# Side-chain swaps in a minibinder against KstR2

The target is the HTH-type transcriptional repressor KstR2 from Rhodobacterales: MARKTGSHSEITGPKIKQSALELFARYGFAAVTMRQIAARVGVQAGAIYNYTPDKQALLFDLLHGNMADLLTRWGEEQVPSNPVAALDHFVAFHLDFHIQRPQLVFISYMELRNLTEENFKAIEEKRSRYEKIVYDMILKGVRSGDFQVPDAKITSFALLATLTGVVNWFREDGRLSSEELTRQYCALARQTLGVNALA

The starting binder has 78 residues: GFREIFREMNRLLDEYYRSDYSDEALARLYSFLKDGAPDVVRLFFEYPDTGSTEFKRKFYQFVFMYQYAKFEYLRRNS

Co-folded model of the target and the binder:
């Protein structure tokens, strides 16, 4: 009885990416070999090249794909027009996306050094688009009087760094639920942007 | 200089990986990033548009690594 070749191919590709993610996050990109990835998936070393040409391509696919997913998922959001409500919505979205992907976030920063110049530029293009969303939101609130910040560009970077850093300490089984985390970080973000506390 | 800061940052990260995330390697990494942070942060704020793509890459890594190392060090020593 012949095996269904298509079923194995559809499963193996995602397993290669997941195995590469786990190995890169654990040992660092430089220490991981294509043979180690193949072994973890359970395929012969040569077979892995049917799915990817090398580990640079795997690293790029992981990091670039994550940024593409982030931008696509944000594009599907129904963002409130009120700047404070939009801020709360962005915080909730950003936290939810990132706390589900701790290994991917980790290598997205720790392994930037291992991207080729060309691959980093492609990823940076998407990072800049995402950063611009925050920057434009802050500017809109400054113009409306809802936000008070010393410099919108510096503030947008600081806010993003603070929100992304949650993956370094948040635990599903810890003191705070993800819902409570979001409430705490919305309050923090509002304070950072000078939202009037009189309300 | 700043190129030396980023080179040493990456050497300490490799040491951290090779030691299987040991407490000793973490402490060295955290201490180094903490000492370097004022200079790296000051450069970013004083010259927000002066960085090449390569500086921006290294700055992203530095900021995240510092946050990681700080929280992880405090967690292990609390």
């Amino acid at each position: 009885m012949a095996r269904k070749t298509g079923s194995h191919s559809e499963i193996t590709g995602p397993k290669i990416k997941q195995s590469a993610l786990e190995l890169f996050a654990r040992y660092g990109f430089a220490a991981v070999t294509m043979r180690q990835i193949a072994a973890r998936v359970g395929v012969q070393a040569g077979a892995i090249y049917n799915y990817t040409p090398d580990k640079q391509a795997l690293l790029f696919d992981l990091l670039h794909g994550n940024m593409a997913d982030l931008l696509t998922r944000w594009g599907e959001e129904q963002v409130p027009s009120n700047p404070v409500a939009a801020l709360d919505h962005f915080v909730a979205f950003h936290l939810d996306f990132h706390i589900q992907r701790p290994q991917l976030v980790f290598i997205s920063y720790m392994e930037l050094r291992n991207l080729t110049e060309e691959n980093f530029k492609a990823i940076e293009e998407k990072r800049s688009r995402y950063e611009k969303i925050v920057y434009d939101m802050i500017l809109k609130g400054v113009r409306s009087g809802d936000f008070q910040v010393p410099d919108a560009k510096i503030t947008s970077f600081a806010l993003l760094a603070t929100l992304t850093g949650v993956v370094n300490w948040f635990r599903e089984d810890g003191r705070l639920s993800s819902e409570e985390l979001t409430r705490q970080y919305c309050a923090l973000a509002r304070q950072t942007l000078g939202v009037n506390a009189l309300a | 200089g700043f190129r030396e800061i980023f080179r040493e940052m990456n050497r300490l990260l490799d040491e951290y990986y090779r030691s299987d995330y040991s407490d000793e390697a973490l402490a060295r990494l955290y201490s180094f990033l903490k000492d370097g942070a004022p200079d790296v942060v000051r450069l970013f704020f004083e010259y927000p548009d002066t960085g090449s793509t390569e500086f921006k890459r290294k700055f992203y890594q530095f900021v995240f690594m510092y946050q990681y190392a700080k929280f992880e060090y405090l967690r292990r020593n609390s």

The site is mostly helical. The binder's first helix lies against target Tyr27, Glu111 and Arg113, and the following loop reaches target Ala25 and Arg26. Its second helix meets Ile154 and Phe157, while its third runs from Phe120 to Trp169, setting binder Phe64 among the target's Val105, Phe106, Tyr109 and Met110. Residues numbered above 100 always belong to the target.

All structures are modeled, so every effect on binding is a prediction, not a measurement. Each mutant is built on and compared with the reference, the best design up to that point.

## L13Y/F44H/R57K

L13Y/F44H/R57K is predicted to make the binder far inferior to the reference. Tyr13 gives up leucine's packing on Arg113, and the more polar His44 leaves Phe157. Lys57 keeps a hydrogen bond to the Leu115 backbone but loses arginine's bond to Leu112. Binder Asn10 and Asp14 also release Arg113, so the damage may have several sources.

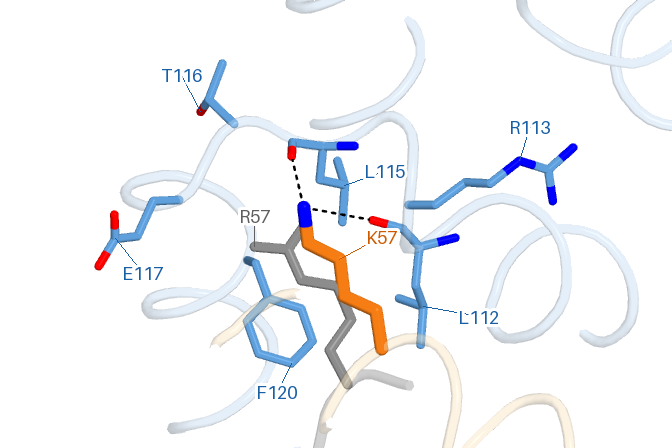
R57K is shown near target Leu112, Arg113, Leu115 and Phe120, with the old side chain gray, the new one orange and target residues blue. In every panel, a dashed line is a polar contact in that particular model; only those that persist from model to model count as bonds in the text.

## Q61F

The computed effect of Q61F on binding is unfavorable. In the third helix, Gln61 only grazes the target, whereas phenylalanine packs on Met110 and Arg113. However, binder Asn10 stops packing on Arg113 and Tyr68 on Met110, suggesting that the ring crowds out its neighbors.

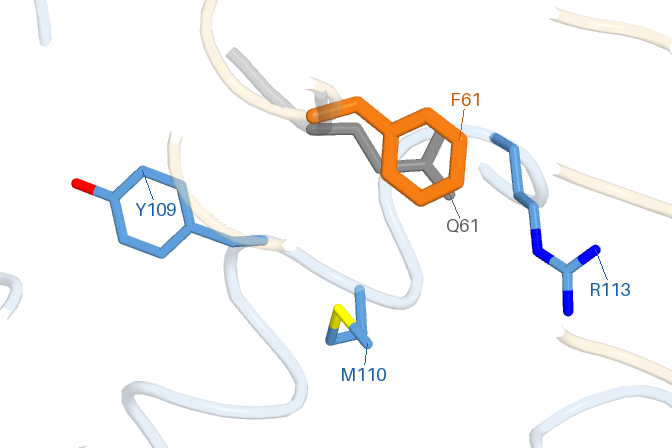
Q61F is shown with target Tyr109, Met110 and Arg113.

## Y21R/Y60R

The Y21R/Y60R mutant is expected to bind more strongly and becomes the reference. Binder Arg21 preserves the loop's hydrogen bonds to the backbone of target Ala25 and Arg26. Arg60 replaces tyrosine's hydrogen bonds to Glu124 and Glu131 with salt bridges and still packs on Tyr109. This charge pairing may outweigh the like charges nearby, target Arg26 and Arg127, but neither swap is isolated.

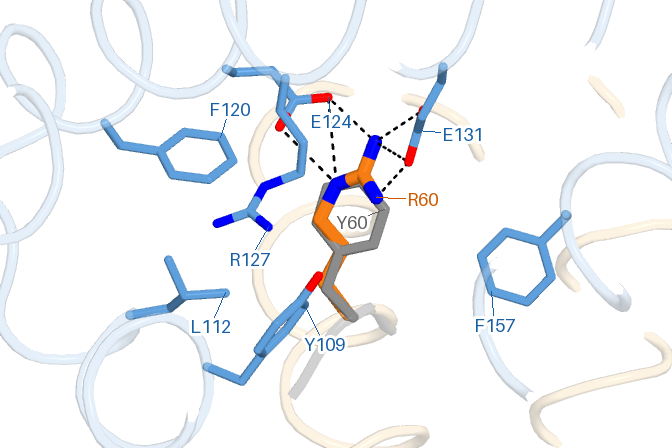
Y60R is shown with target Tyr109, Glu124, Arg127 and Glu131.

## R60G/Q67R/F71M

In modeled binding, R60G/Q67R/F71M leaves the design inferior to the reference. Glycine forfeits the salt bridges at position 60 and tends to destabilize helices, and binder Phe59 and Val63 lose Phe157. Arg67 keeps the hydrogen bond to the Ala161 backbone and Met71 still covers Asn168 and Trp169, making glycine the likeliest cause.

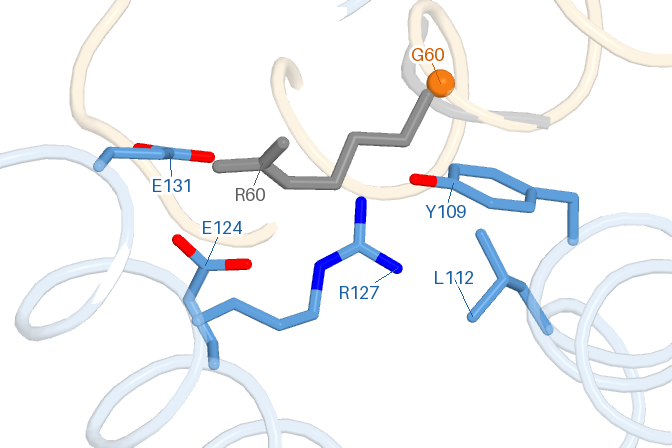
R60G is shown with target Tyr109, Glu124, Arg127 and Glu131.

## D14E/T53V/F71L

For D14E/T53V/F71L, the predicted effect is unfavorable. Each new side chain keeps its predecessor's partners: Glu14 pairs with Arg113, Val53 packs on Phe120 and Lys121, and Leu71 on Asn168 and Trp169. Binder Asn10 loses its backbone hydrogen bond with Arg113, but otherwise the contacts explain little.

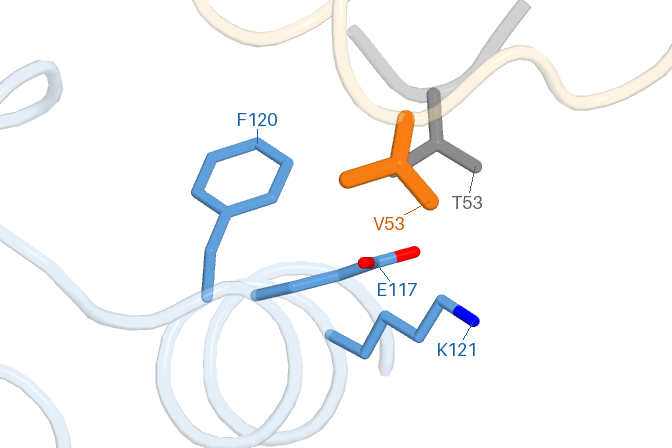
T53V is shown with target Glu117, Phe120 and Lys121.

## F6W

The F6W mutant has stronger predicted binding and takes over as the reference. Phe6, in the first helix, makes no lasting contact, whereas the larger indole reaches Arg113, and aromatic faces suit arginine's flat, charged tip. Binder Gln61 also gains a hydrogen bond to the Arg113 backbone and Phe44 reaches Ile154, apparently outweighing the lost bond from binder Tyr17 to Glu111.

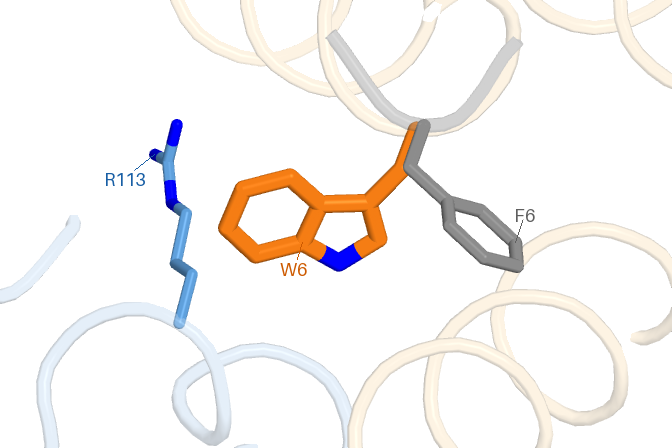
F6W is shown with target Arg113.

## R60Y/F71A

R60Y/F71A is computed to bind on par with the reference, which is retained. Tyr60 trades the salt bridges for a hydrogen bond to Glu131 and packing on Phe157. Ala71 keeps Asn168 but cannot reach Trp169. Either both swaps matter little or their effects cancel.

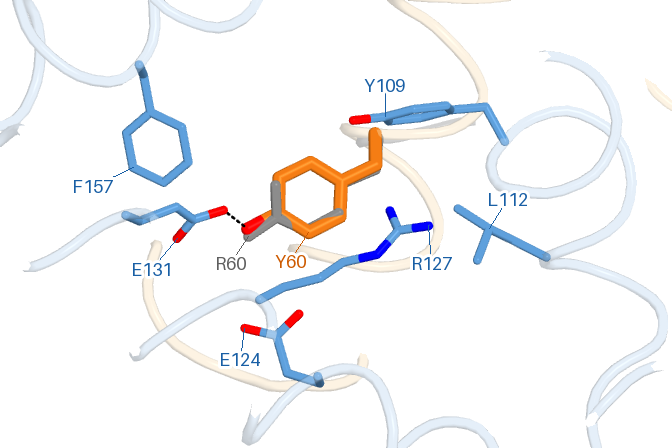
R60Y is shown with target Tyr109, Glu124, Glu131 and Phe157.

## P48M/F59L/F71A

The modeled effect of P48M/F59L/F71A is favorable, and all three swaps enter the reference. Pro48, in the loop before the third helix, has no steady partner, while flexible, nonpolar methionine packs on Lys153 and Ile154. Leu59 maintains the contact with Phe157, and Ala71 again gives up Trp169. The new loop packing is a plausible source of the gain, though it is not tested alone.

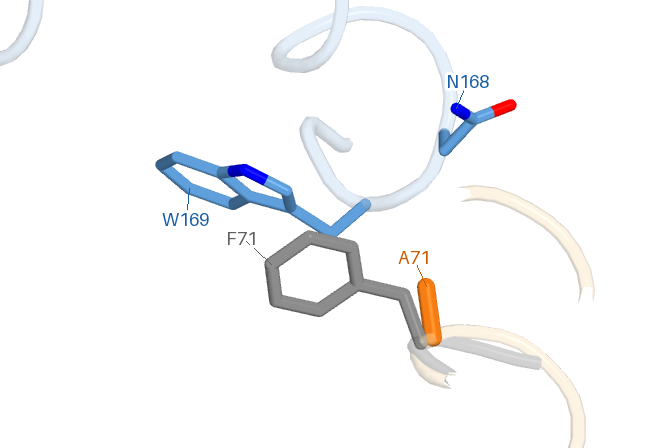
F71A is shown with target Asn168 and Trp169.

## L13K/Y17W/L59E

The L13K/Y17W/L59E mutant is expected to bind more weakly than the reference. Lys13 forms a salt bridge with Glu111 but brings positive charge close to Arg113, whose backbone hydrogen bond with binder Asn10 disappears. Trp17 adds packing on Phe106. Glu59 abandons Phe157, as might be expected of a carboxylate facing a nonpolar ring.

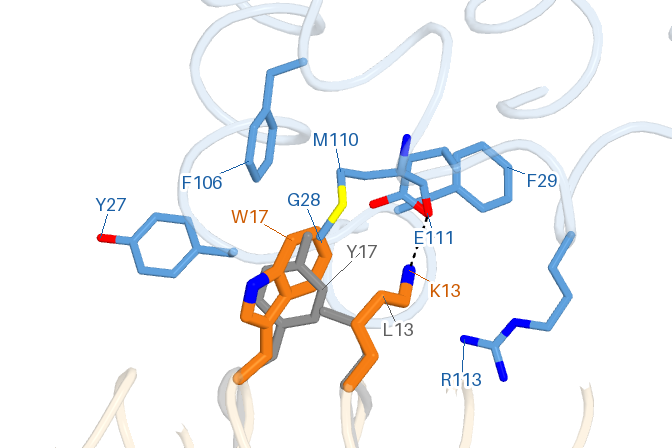
Y17W and L13K are shown with target Tyr27, Phe106, Met110, Glu111 and Arg113.

## K56R

K56R leaves predicted binding about level with the reference and is not kept. Lys56, in the third helix, merely brushes Glu124, while arginine forms salt bridges with Glu124 and Glu131. Binder Arg60 already pairs with these acids, which may leave little to gain.

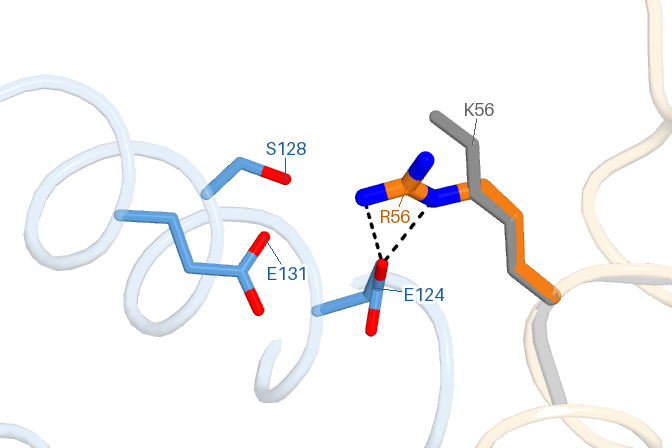
K56R is shown with target Glu124, Ser128 and Glu131.

## R21Q

The computed effect of R21Q is neutral, so Arg21 stays. Glutamine stops packing on target Arg26 but keeps the hydrogen bonds to the backbone there and at Ala25, while binder Tyr17 picks up target Arg26 and Glu111. Positive charge appears dispensable at this loop position.

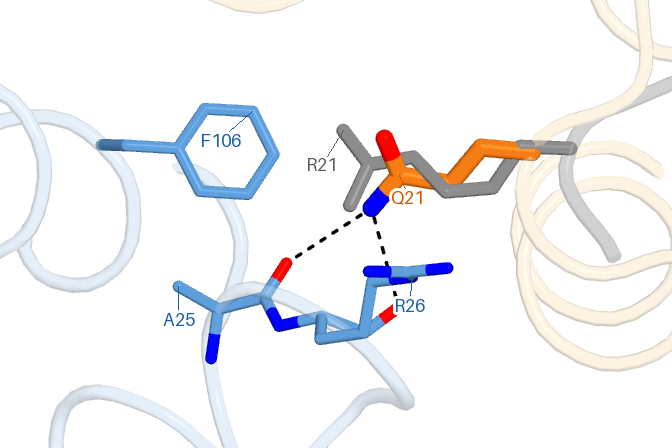
R21Q is shown with target Ala25, Arg26 and Phe106.

## Y17W/V63I/Q67Y

The Y17W/V63I/Q67Y mutant has weaker modeled binding than the reference. Trp17 again extends to Phe106, and Ile63, like valine, only skims Phe157 and Ala161. Tyr67 packs on Ala161 but lacks glutamine's hydrogen bond to its backbone. That loss may matter, although Trp17, common to this and an earlier weaker mutant, could also contribute.

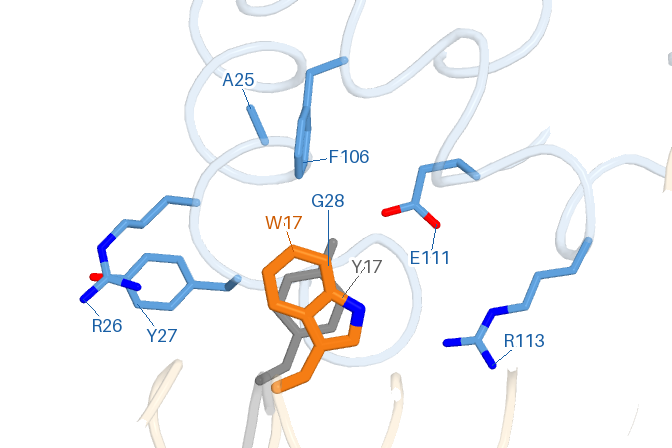
Y17W is shown with target Tyr27, Gly28, Phe106 and Glu111.

## R21D/K56W

R21D/K56W is predicted to put the binder on par with the reference, and neither swap is adopted. Asp21 exchanges the hydrogen bonds to the target backbone for a salt bridge with target Arg26, and Trp56 packs on Phe157. Both positions seem to accept quite different chemistry, unless a gain masks a loss.

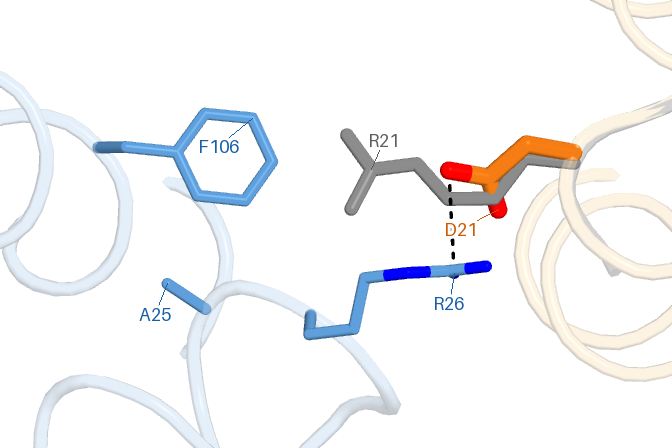
R21D is shown with target Ala25, Arg26 and Phe106.

## N10Y

The expected effect of N10Y on binding is unfavorable. Tyrosine still packs on Arg113, but asparagine's backbone hydrogen bond with that residue is gone. Binder Trp6 and Leu13 also lose Arg113, and Arg57 loses its bond to Leu112. The bulky ring probably disrupts a close-fitting cluster, and new contacts by binder Tyr17 do not compensate.

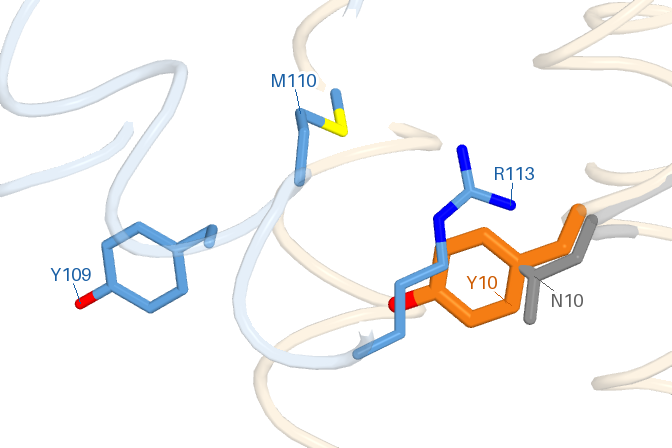
N10Y is shown with target Tyr109, Met110 and Arg113.

## L13W/T53E/Q67H

The L13W/T53E/Q67H mutant is computed to bind far more weakly than the reference. Trp13 shifts from Arg113 toward Phe106, Glu53 leaves Phe120, and His67 loses the hydrogen bond to Ala161. Bonds from binder Asn10 to Arg113 and Arg57 to Leu115 also vanish. Both mutants with an aromatic residue at position 13 fare very poorly, hinting at limited room, though each carries other swaps.

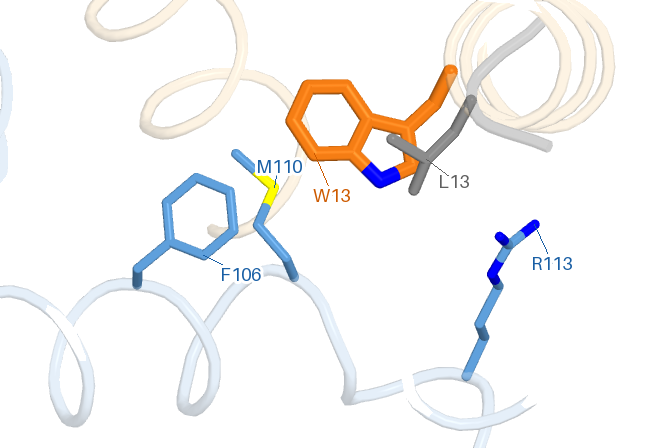
L13W is shown with target Phe106, Met110 and Arg113.

## The resulting design

The best design carries F6W/Y21R/P48M/F59L/Y60R/F71A. It has a confidently modeled interface and is predicted to bind far better than the start.

Its sequence is: GFREIWREMNRLLDEYYRSDRSDEALARLYSFLKDGAPDVVRLFFEYMDTGSTEFKRKLRQFVFMYQYAKAEYLRRNS

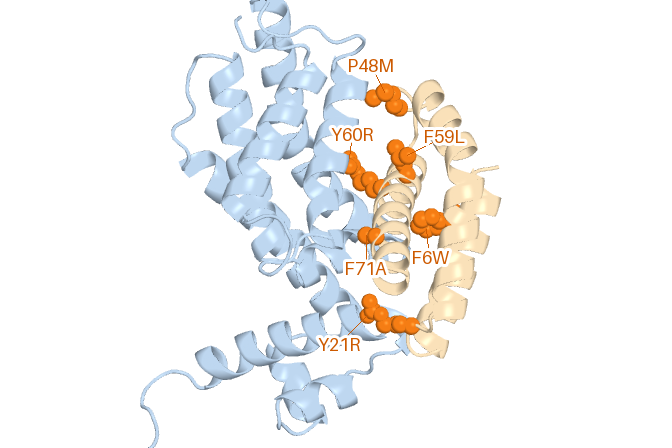
The final complex is shown with the target pale blue, the binder pale orange and the side chains that differ from the start as orange spheres.

## What the target wants from a binder

The predictions favor enclosing target Arg113 with an indole at binder position 6, a small amide at 10, leucine at 13, an acid at 14 and glutamine at 61. Trp6 is the only gain traced to a single swap. Rings at 10 or 61 lower predicted binding, and large or positive residues at 13 are suspect.

Along the third helix, the favored design hydrogen-bonds to the target backbone through Arg57 and Gln67. Its Arg60 pairs with Glu124 and Glu131, although tyrosine may serve too. Phe64 sits in the central nonpolar patch but is never varied, so its importance is inferred from structure alone.

The target surface around Ile154 and Phe157 appears to prefer nonpolar side chains at binder positions 44, 45, 48 and 59, and polar replacements at 44 and 59 occur only in mutants predicted to be weaker. Positions 21 and 56 look tolerant, and alanine suffices at 71. Overall, the predictions favor adding contacts from unused positions and avoiding bulk that displaces existing hydrogen bonds, above all around Arg113.